Fitting a nanobody to a phage-related protein from Legionella

The chemical problem at this site is to cover an exposed, hydrophobic loop while satisfying the backbone groups and charged side chains around it. Nonpolar surface gains from being buried, whereas polar groups need new partners once they lose their water. The target was a phage-related protein from Legionella, possibly a single domain of it, and the binder was a 124-residue nanobody. All structures and outcomes here are predictions, with no affinity measurements behind them.

Target sequence: MYLRKILTAVFYRKPNGIEPVRAWLKLLSKSDKKIIGEDIREVEYHWPIGMPKVKYLDKKLWEVRSDVTENKTARIFFTTDKNNMILLHGLFKKSRKTPPKDLEIAHERKDNALKSGGG

Starting nanobody: QVQLVESGGGLVQAGGSLRLSCAASGRTSSILVMGWFRQAPGKEREFVAAILWEAGDTYYADSVKGRFTISRDNAKNTVYLQMNSLKPEDTAVYYCAALLKTPDGIYTYANLYWGQGTQVTVSS

Folding the sequences together gives this model.
Amino acid sequence: MYLRKILTAVFYRKPNGIEPVRAWLKLLSKSDKKIIGEDIREVEYHWPIGMPKVKYLDKKLWEVRSDVTENKTARIFFTTDKNNMILLHGLFKKSRKTPPKDLEIAHERKDNALKSGGG
Amino acid sequence: QVQLVESGGGLVQAGGSLRLSCAASGRTSSILVMGWFRQAPGKEREFVAAILWEAGDTYYADSVKGRFTISRDNAKNTVYLQMNSLKPEDTAVYYCAALLKTPDGIYTYANLYWGQGTQVTVSS
């Protein structure tokens, strides 16, 4: 028996062509990118039931959390559309609460991504 | 806390159909996801299908796509698995699973609630 991906992670793309999570990841160390990549992969294979390190926020908005180096926690917001895990916004925070501005950005991008996917 | 009760298992000929049900009781307002796993003798438990409770989006293992359909009735707190075109390799104990909201909002595999299982046997 083989495990197969349930979701495929893809980057949200702004109208101007920029993919914010891809750009953010490029700024990170190789070690931090590897840890984040492994956690994203866990969501891809175990979605939506049995995944580790995720938080449900609201209205199809989810957050995967990675404990990376230097005592930082990476938080990457995503939504799902069919078999796509759309990566919307990434940040580092040490608090448990998601800052209101980052949550607003994530919801806006989610709405844009799902509207575009619907046509 | 939620309790899950499966029903609808049984013996069926290859090519036949069965419909499994799983009724949830208890803290049902906190359900985020419900789904089905299965375990054949001597094998690891494997994912079959899941449904996002509010949104209704569905997800399937490749081995069952096009043959199985997951659905829900939110009013009855019940999830269903319609299994068509059954094959002998579908023989397994089928488990209902639920993922519930937690106060801290962080979920792991340990946060799943499981039913007791219902046997499905598909004969040649």
């Amino acid at each position: 028996m083989y495990l197969r991906k349930i979701l495929t992670a893809v980057f949200y793309r702004k109208p101007n062509g920029i993919e914010p999570v891809r750009a953010w990841l490029k700024l990170l160390s190789k070690s931090d990118k590897k840890i984040i990549g492994e956690d994203i992969r866990e969501v891809e294979y175990h979605w939506p039931i049995g995944m580790p390190k995720v938080k449900y926020l609201d209205k199809k908005l989810w957050e995967v959390r990675s404990d990376v180096t230097e005592n930082k926690t990476a938080r990457i917001f995503f939504t799902t559309d069919k078999n796509n895990m759309i990566l919307l916004h990434g940040l580092f925070k040490k608090s448990r609460k998601t800052p209101p501005k980052d949550l607003e950005i994530a919801h806006e991008r989610k709405d844009n991504a799902l509207k575009s996917g619907g046509g | 806390q939620v309790q899950l009760v499966e029903s609808g298992g049984g013996l069926v000929q290859a090519g036949g159909s069965l419909r499994l049900s799983c009724a949830a009781s208890g803290r049902t307002s906190s359900i985020l996801v419900m789904g089905w796993f299965r375990q054949a003798p001597g094998k690891e438990r494997e994912f079959v299908a899941a449904i996002l409770w509010e949104a209704g989006d569905t997800y399937y293992a490749d081995s069952v796509k096009g043959r199985f359909t997951i659905s829900r009735d939110n009013a009855k707190n019940t999830v269903y698995l319609q299994m068509n075109s059954l094959k002998p390799e579908d023989t397994a104990v089928y488990y209902c699973a639920a993922l519930l909201k937690t106060p801290d909002g962080i979920y792991t595999y340990a946060n799943l609630y499981w039913g007791q299982g219902t046997q499905v046997t598909v004969s040649s």

Numbering runs sequentially along each chain, without an antibody scheme. Mutations always refer to the binder, and the template means the best design at that point.

1. The A97S, T108S, Y109R variant was predicted to engage the target more strongly than the starting design, and became the template. In CDR3, Tyr109 had rested against target Gly50; Arg109 kept that contact and added a hydrogen bond to its backbone. The new serines only grazed the target, like their predecessors, and binder Tyr107 lost contact with target Lys55. The hydrogen bond is a plausible source of the gain, though it was not isolated.

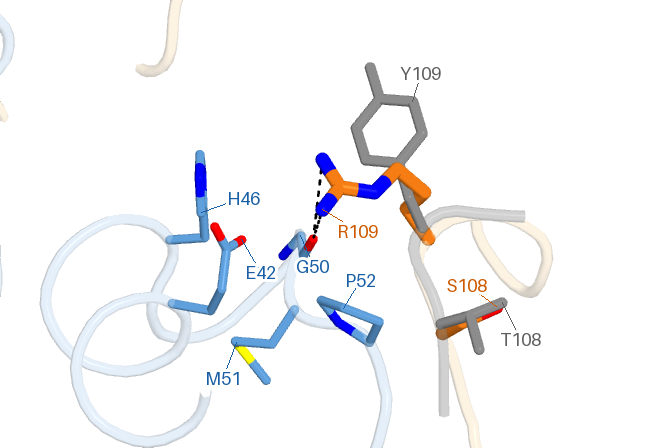
Y109R and T108S near target Glu42, Gly50 and Met51, with old side chains gray, new ones orange and target residues blue. Each close-up shows one of several predicted models, with close polar atoms joined by dashes; the text goes by what most predictions agree on, which may be fewer bonds.

2. With K101V, R109L and L112F, the predicted interaction suffered badly. No reliable binding geometry emerged, so only the old contacts offer clues. Leucine could not supply Arg109's side-chain hydrogen bond to target Gly50, and Phe112 may have crowded target Ile49. Binder Lys101 had made no steady contact.

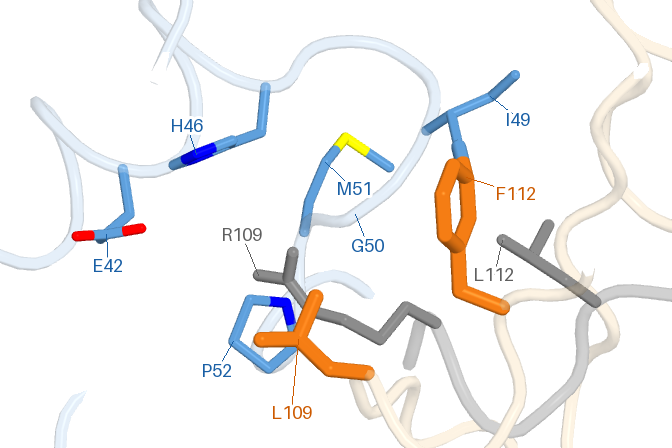
R109L and L112F near target Ile49, Gly50 and Met51.

3. The verdict on L32F with L112A was stabilizing for predicted binding, and both were carried forward. Phe32 in CDR1 met target Tyr56 and Trp62 as leucine had, perhaps suiting those rings better. Ala112 largely withdrew from target Ile49, which gained binder Leu99 as a neighbor and lost binder Phe47. Either mutation could have been responsible.

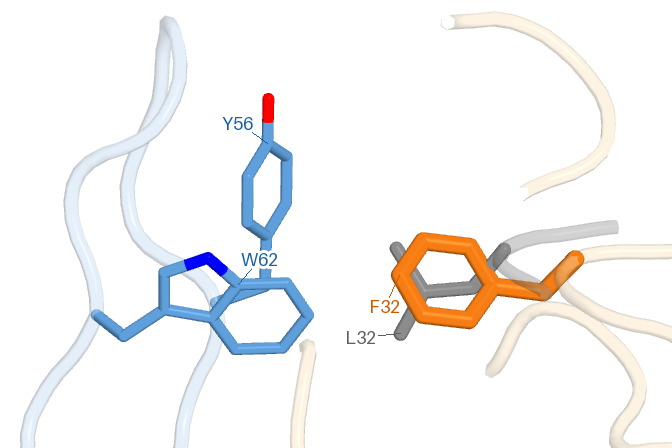
L32F beside target Tyr56 and Trp62.

4. When V33W, M34F, Y107M and R109F were introduced, the modelled complex was far weaker and could not be placed reliably. In the template, Arg109 now also formed a salt bridge with target Glu42 and a backbone hydrogen bond with Met51. Phenylalanine could not replace the charge, and bulkier residues at binder positions 33 and 34 may have crowded target Ile49. Binder Tyr107's ring against target Tyr56 went too.

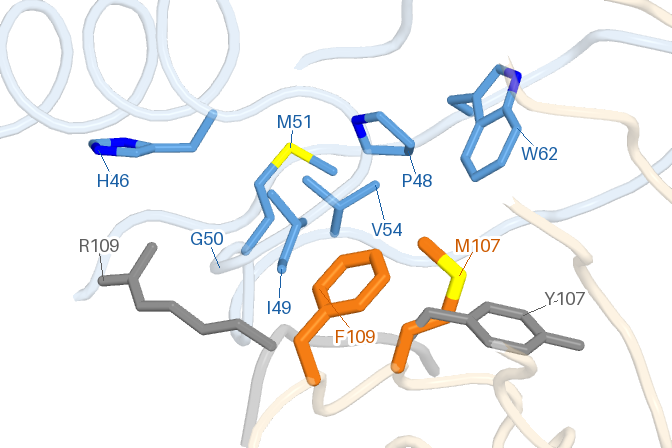
R109F and Y107M near target Gly50, Met51 and Val54.

5. After D57R, Y59F and I106G, the computed interface was plausibly much less stable, with no trustworthy arrangement. Tyr59 in CDR2 had nestled among target Ile6, Leu7, Trp47 and Pro48 and hydrogen-bonded to Thr80, a bond phenylalanine cannot make. Gly106 removed the side chain lying along target Lys53 and Lys55, while Arg57 may have been repelled by target Lys60.

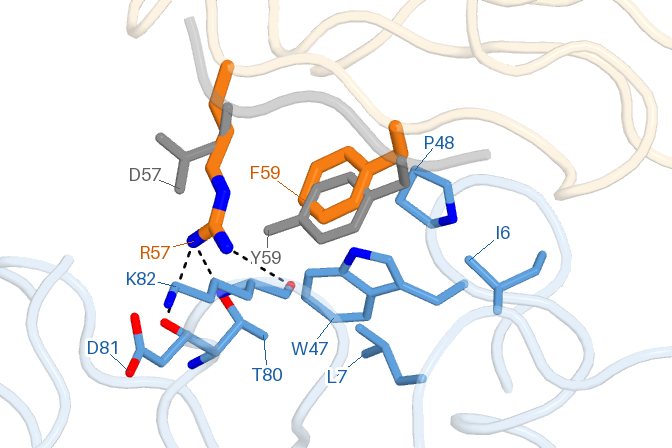
Y59F and D57R near target Trp47, Pro48 and Thr80.

6. Relative to the template, D57V, S97N, G105V and R109S sharply lowered predicted affinity, leaving the binding mode unresolved. Serine lacked the charge and reach to pair with target Glu42. Binder Gly105 had made a backbone hydrogen bond with target Tyr56, which branched valine may have strained, and Asn97 brought a larger polar group toward target Ile49.

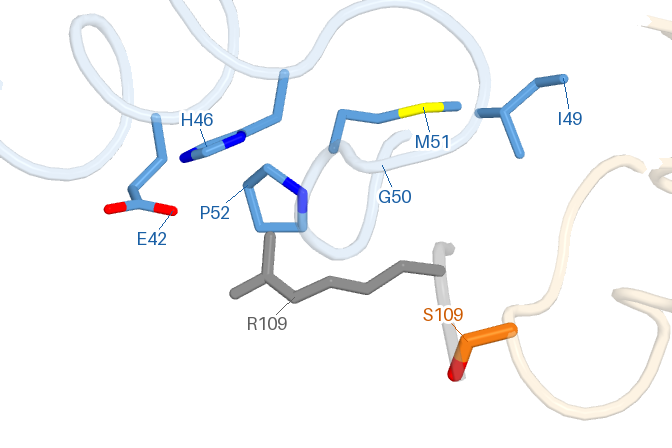
R109S near target Glu42 and Gly50, overlaid on the template's pose.

7. The P103G, I106G, S108T, R109Y variant was predicted to engage the target far less strongly than the template and found no dependable position. It gave up the salt bridge to target Glu42 and the side chain against target Lys53 and Lys55. The added glycines may also have loosened CDR3. Thr108 and Tyr109 had both been accommodated in the starting design, so neither was inherently incompatible.

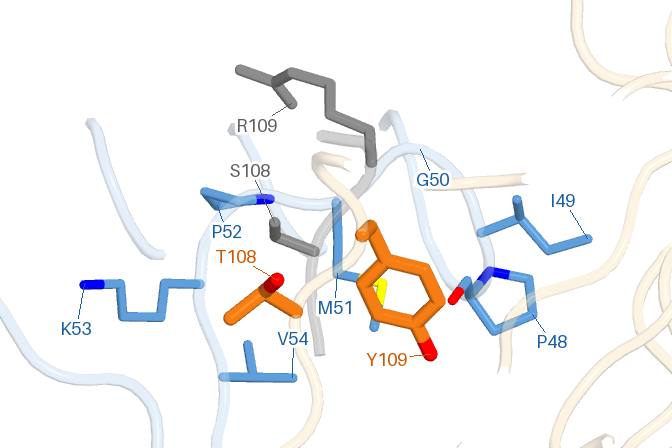
R109Y and S108T near target Gly50, Met51 and Lys53, overlaid on the template's pose.

8. The predicted interaction benefited from S29F, L99I, I106V and N111D, and this variant became the template. Ile99 still touched target Ile49, and Val106 still lay along target Lys53 and Lys55. Binder positions 29 and 111 made no steady contact before or after, and Phe32 lost touch with target Tyr56. These contacts do not explain the gain.

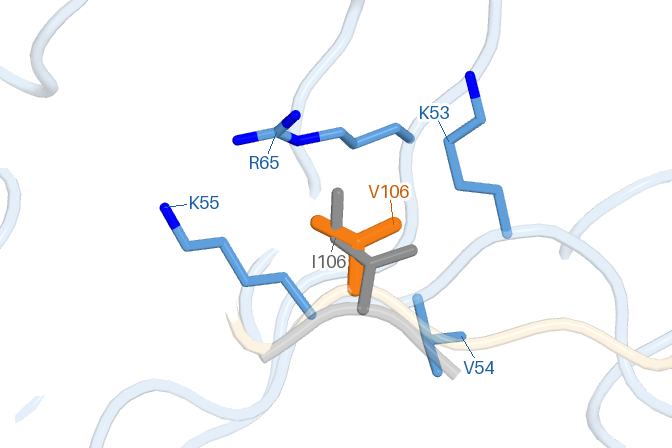
I106V beside target Lys53 and Lys55.

9. F32A, S97V, G105E and R109F were judged strongly destabilizing for predicted binding, and no credible complex resulted. The mutations removed the ring against target Trp62 and the charge paired with target Glu42. Glu105 may also have disturbed the backbone pairing with target Tyr56, while Val97 added bulk beside target Ile49.

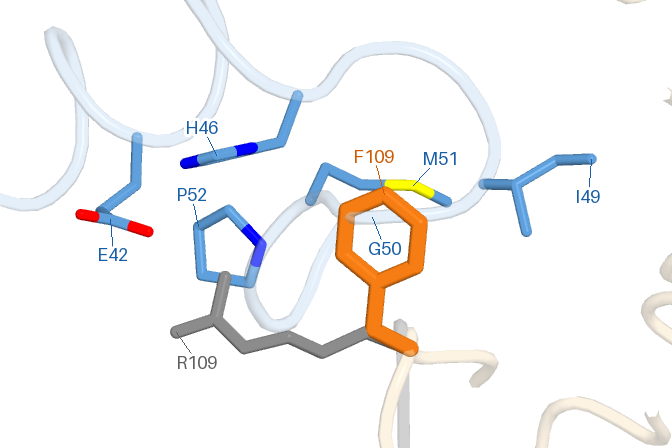
R109F near target Glu42, Gly50 and Met51, overlaid on the template's pose.

10. Introducing F29S, I99D and R109Y made the modelled complex much weaker, with its geometry uncertain. Ile99 had offered target Ile49 a hydrocarbon surface, whereas aspartate would be costly to strip of water there. Arg109's polar side-chain contacts disappeared as well. Binder Phe29 had no steady contact to lose.

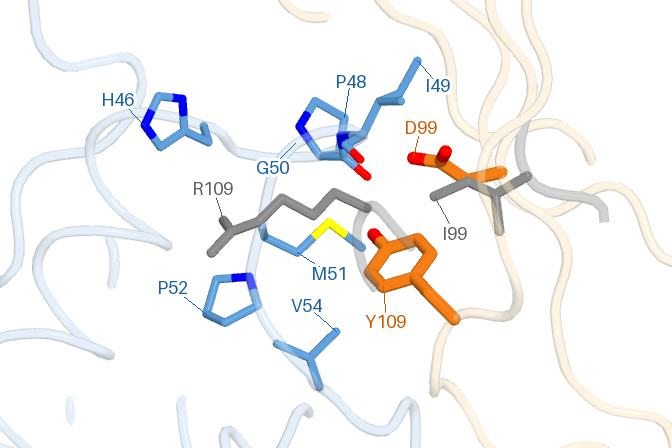
R109Y and I99D near target Ile49 and Gly50, overlaid on the template's pose.

11. After S97A and V106I, the computed interface was plausibly about as stable as before, and the template stayed. Ala97 touched target Ile49 as serine had, and Ile106 covered the same target lysines as valine. Both were returns to starting residues, suggesting that neither Ser97 nor Val106 had driven the earlier gains, unless their effects cancelled here.

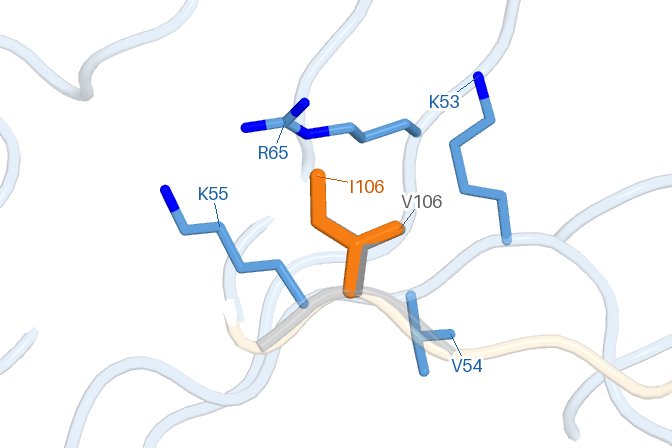
V106I beside target Lys53 and Lys55.

12. Against the template, A50D, I99V, Y107S and R109W greatly lowered predicted affinity and yielded no convincing placement. Binder Ala50 had sat against target Pro48 and Ile49, an unpromising place for a charge. Trp109 forfeited the salt bridge, and Val99 offered target Ile49 less surface. Tyr107 had bonded to target Val54 through its backbone, so any cost of serine there is harder to read.

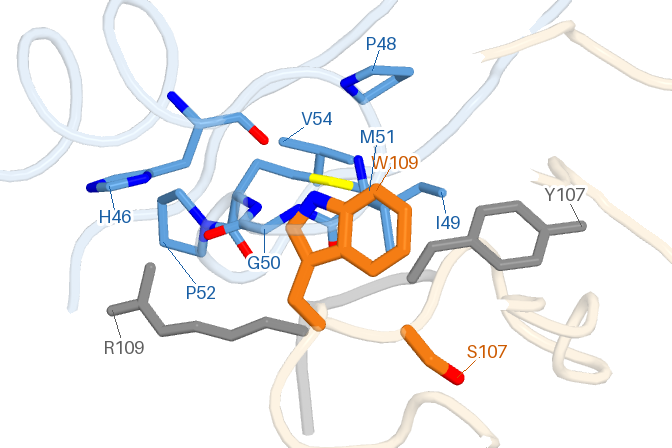
R109W and Y107S near target Gly50, Met51 and Val54, overlaid on the template's pose.

13. The I31L, F32L, S97A, I99P variant was predicted to engage the target far less strongly than the template. It still had an interpretable complex: Pro99 touched target Ile49, Ala97 only brushed it, and Leu32 met target Tyr56 instead of Trp62. Binder Gly105 and Arg109 lost their backbone hydrogen bonds to target Tyr56 and Met51, and Val106 left Lys55. Proline may have distorted CDR3, and new salt bridges from binder Asp57 and Asp104 to target Lys60 and Arg96 evidently did not compensate.

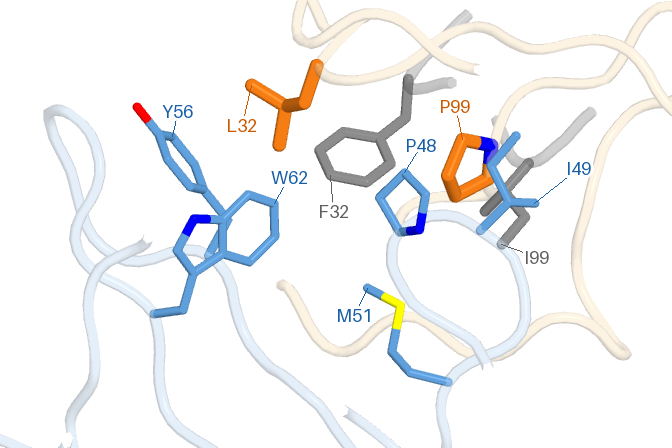
I99P and F32L near target Ile49, Tyr56 and Trp62.

14. With A50P, V106R, Y107L and S108T, the predicted interaction suffered severely and no clear binding mode remained, even though Arg109 was kept. Arg106 put a positive charge where valine had lain along target Lys53 and Lys55. Pro50 may have distorted the binder strand facing target Pro48 and Ile49. The mutations at 107 and 108 also altered the stretch running beside target Lys53 and Val54.

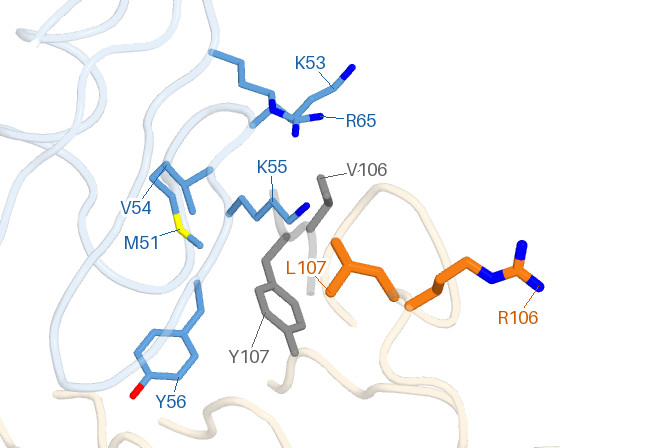
Y107L and V106R near target Lys53, Val54 and Lys55, overlaid on the template's pose.

15. The verdict on I99D, V106I, Y107F and R109Y was heavily destabilizing for predicted binding, with no reliable docking. Ile106 had been tolerated before, and Phe107 could in principle keep the backbone bond to target Val54. The likelier causes were the pair shared with variant 10: a charge beside target Ile49 and the lost partner for target Glu42.

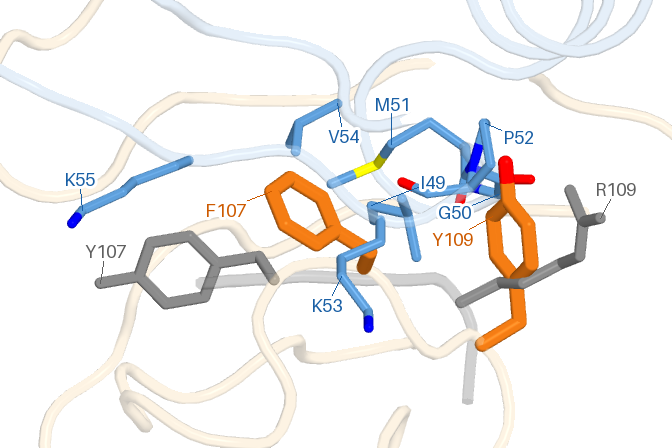
R109Y and Y107F near target Gly50, Met51 and Val54, overlaid on the template's pose.

16. When Y59V, V106Q, S108Y and R109M were introduced, the modelled complex was far weaker and its orientation doubtful. Valine could neither fill Tyr59's place among target Ile6, Leu7, Trp47 and Pro48 nor make its hydrogen bond, by then to Trp47. Methionine had much of arginine's length but no charge, and Tyr108 may have crowded target Lys53.

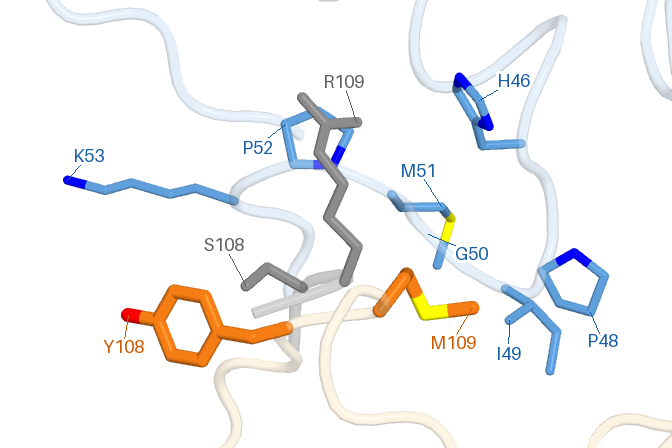
R109M and S108Y near target Gly50, Met51 and Lys53.

17. After V33E, S97Q and I99V, the computed interface was plausibly far less stable, and no fit could be trusted. All three original binder residues had touched target Ile49, with Val33 also reaching Pro48. Surrounding that hydrophobic spot with a carboxylate, an amide and a shorter aliphatic group probably spoiled its burial.

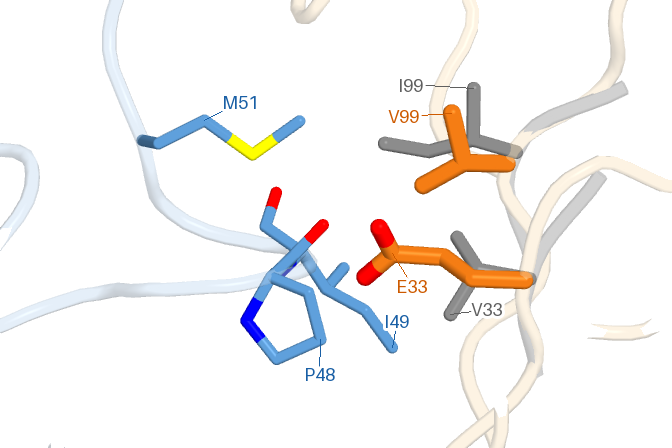
V33E and I99V near target Pro48 and Ile49, overlaid on the template's pose.

The best design overall was variant 8, which included the mutations from variants 1 and 3. Its predicted binding was far better than that of the starting design, and its interface was modelled with confidence.

Final nanobody: QVQLVESGGGLVQAGGSLRLSCAASGRTFSIFVMGWFRQAPGKEREFVAAILWEAGDTYYADSVKGRFTISRDNAKNTVYLQMNSLKPEDTAVYYCSAILKTPDGVYSRADAYWGQGTQVTVSS

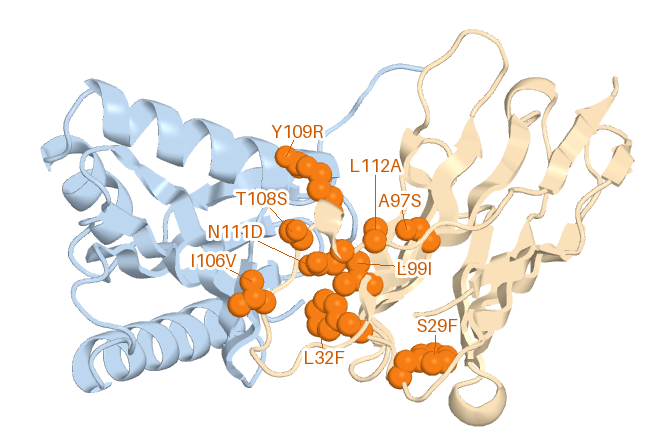
The final complex, with the target pale blue, the binder pale orange and side chains that differ from the start as orange spheres.

Mutations always came in groups, so the preferences at individual positions are inferences. The predictions favor a compact, uncharged cradle for target Pro48 and Ile49, built from binder Val33, Phe37, Phe47, Ala50, Leu52, Ile99 and serine or alanine at 97. They also favor Tyr59 against target Ile6, Leu7, Trp47 and Pro48, and Phe32 against target Trp62. Binder Asp62 paired with target Arg4, but was never varied.

In CDR3, the predictions favor backbone pairing from Gly105 and Tyr107 to target Tyr56 and Val54, with valine or isoleucine at 106 along the target lysines. Arginine at 109 suited target Glu42 and the Gly50 backbone; every variant that replaced it fared far worse, though always with other mutations present. On this evidence, avoid charge or large side chains around target Ile49, positive charge facing the target's lysines, and glycine or proline substitutions likely to reshape CDR3.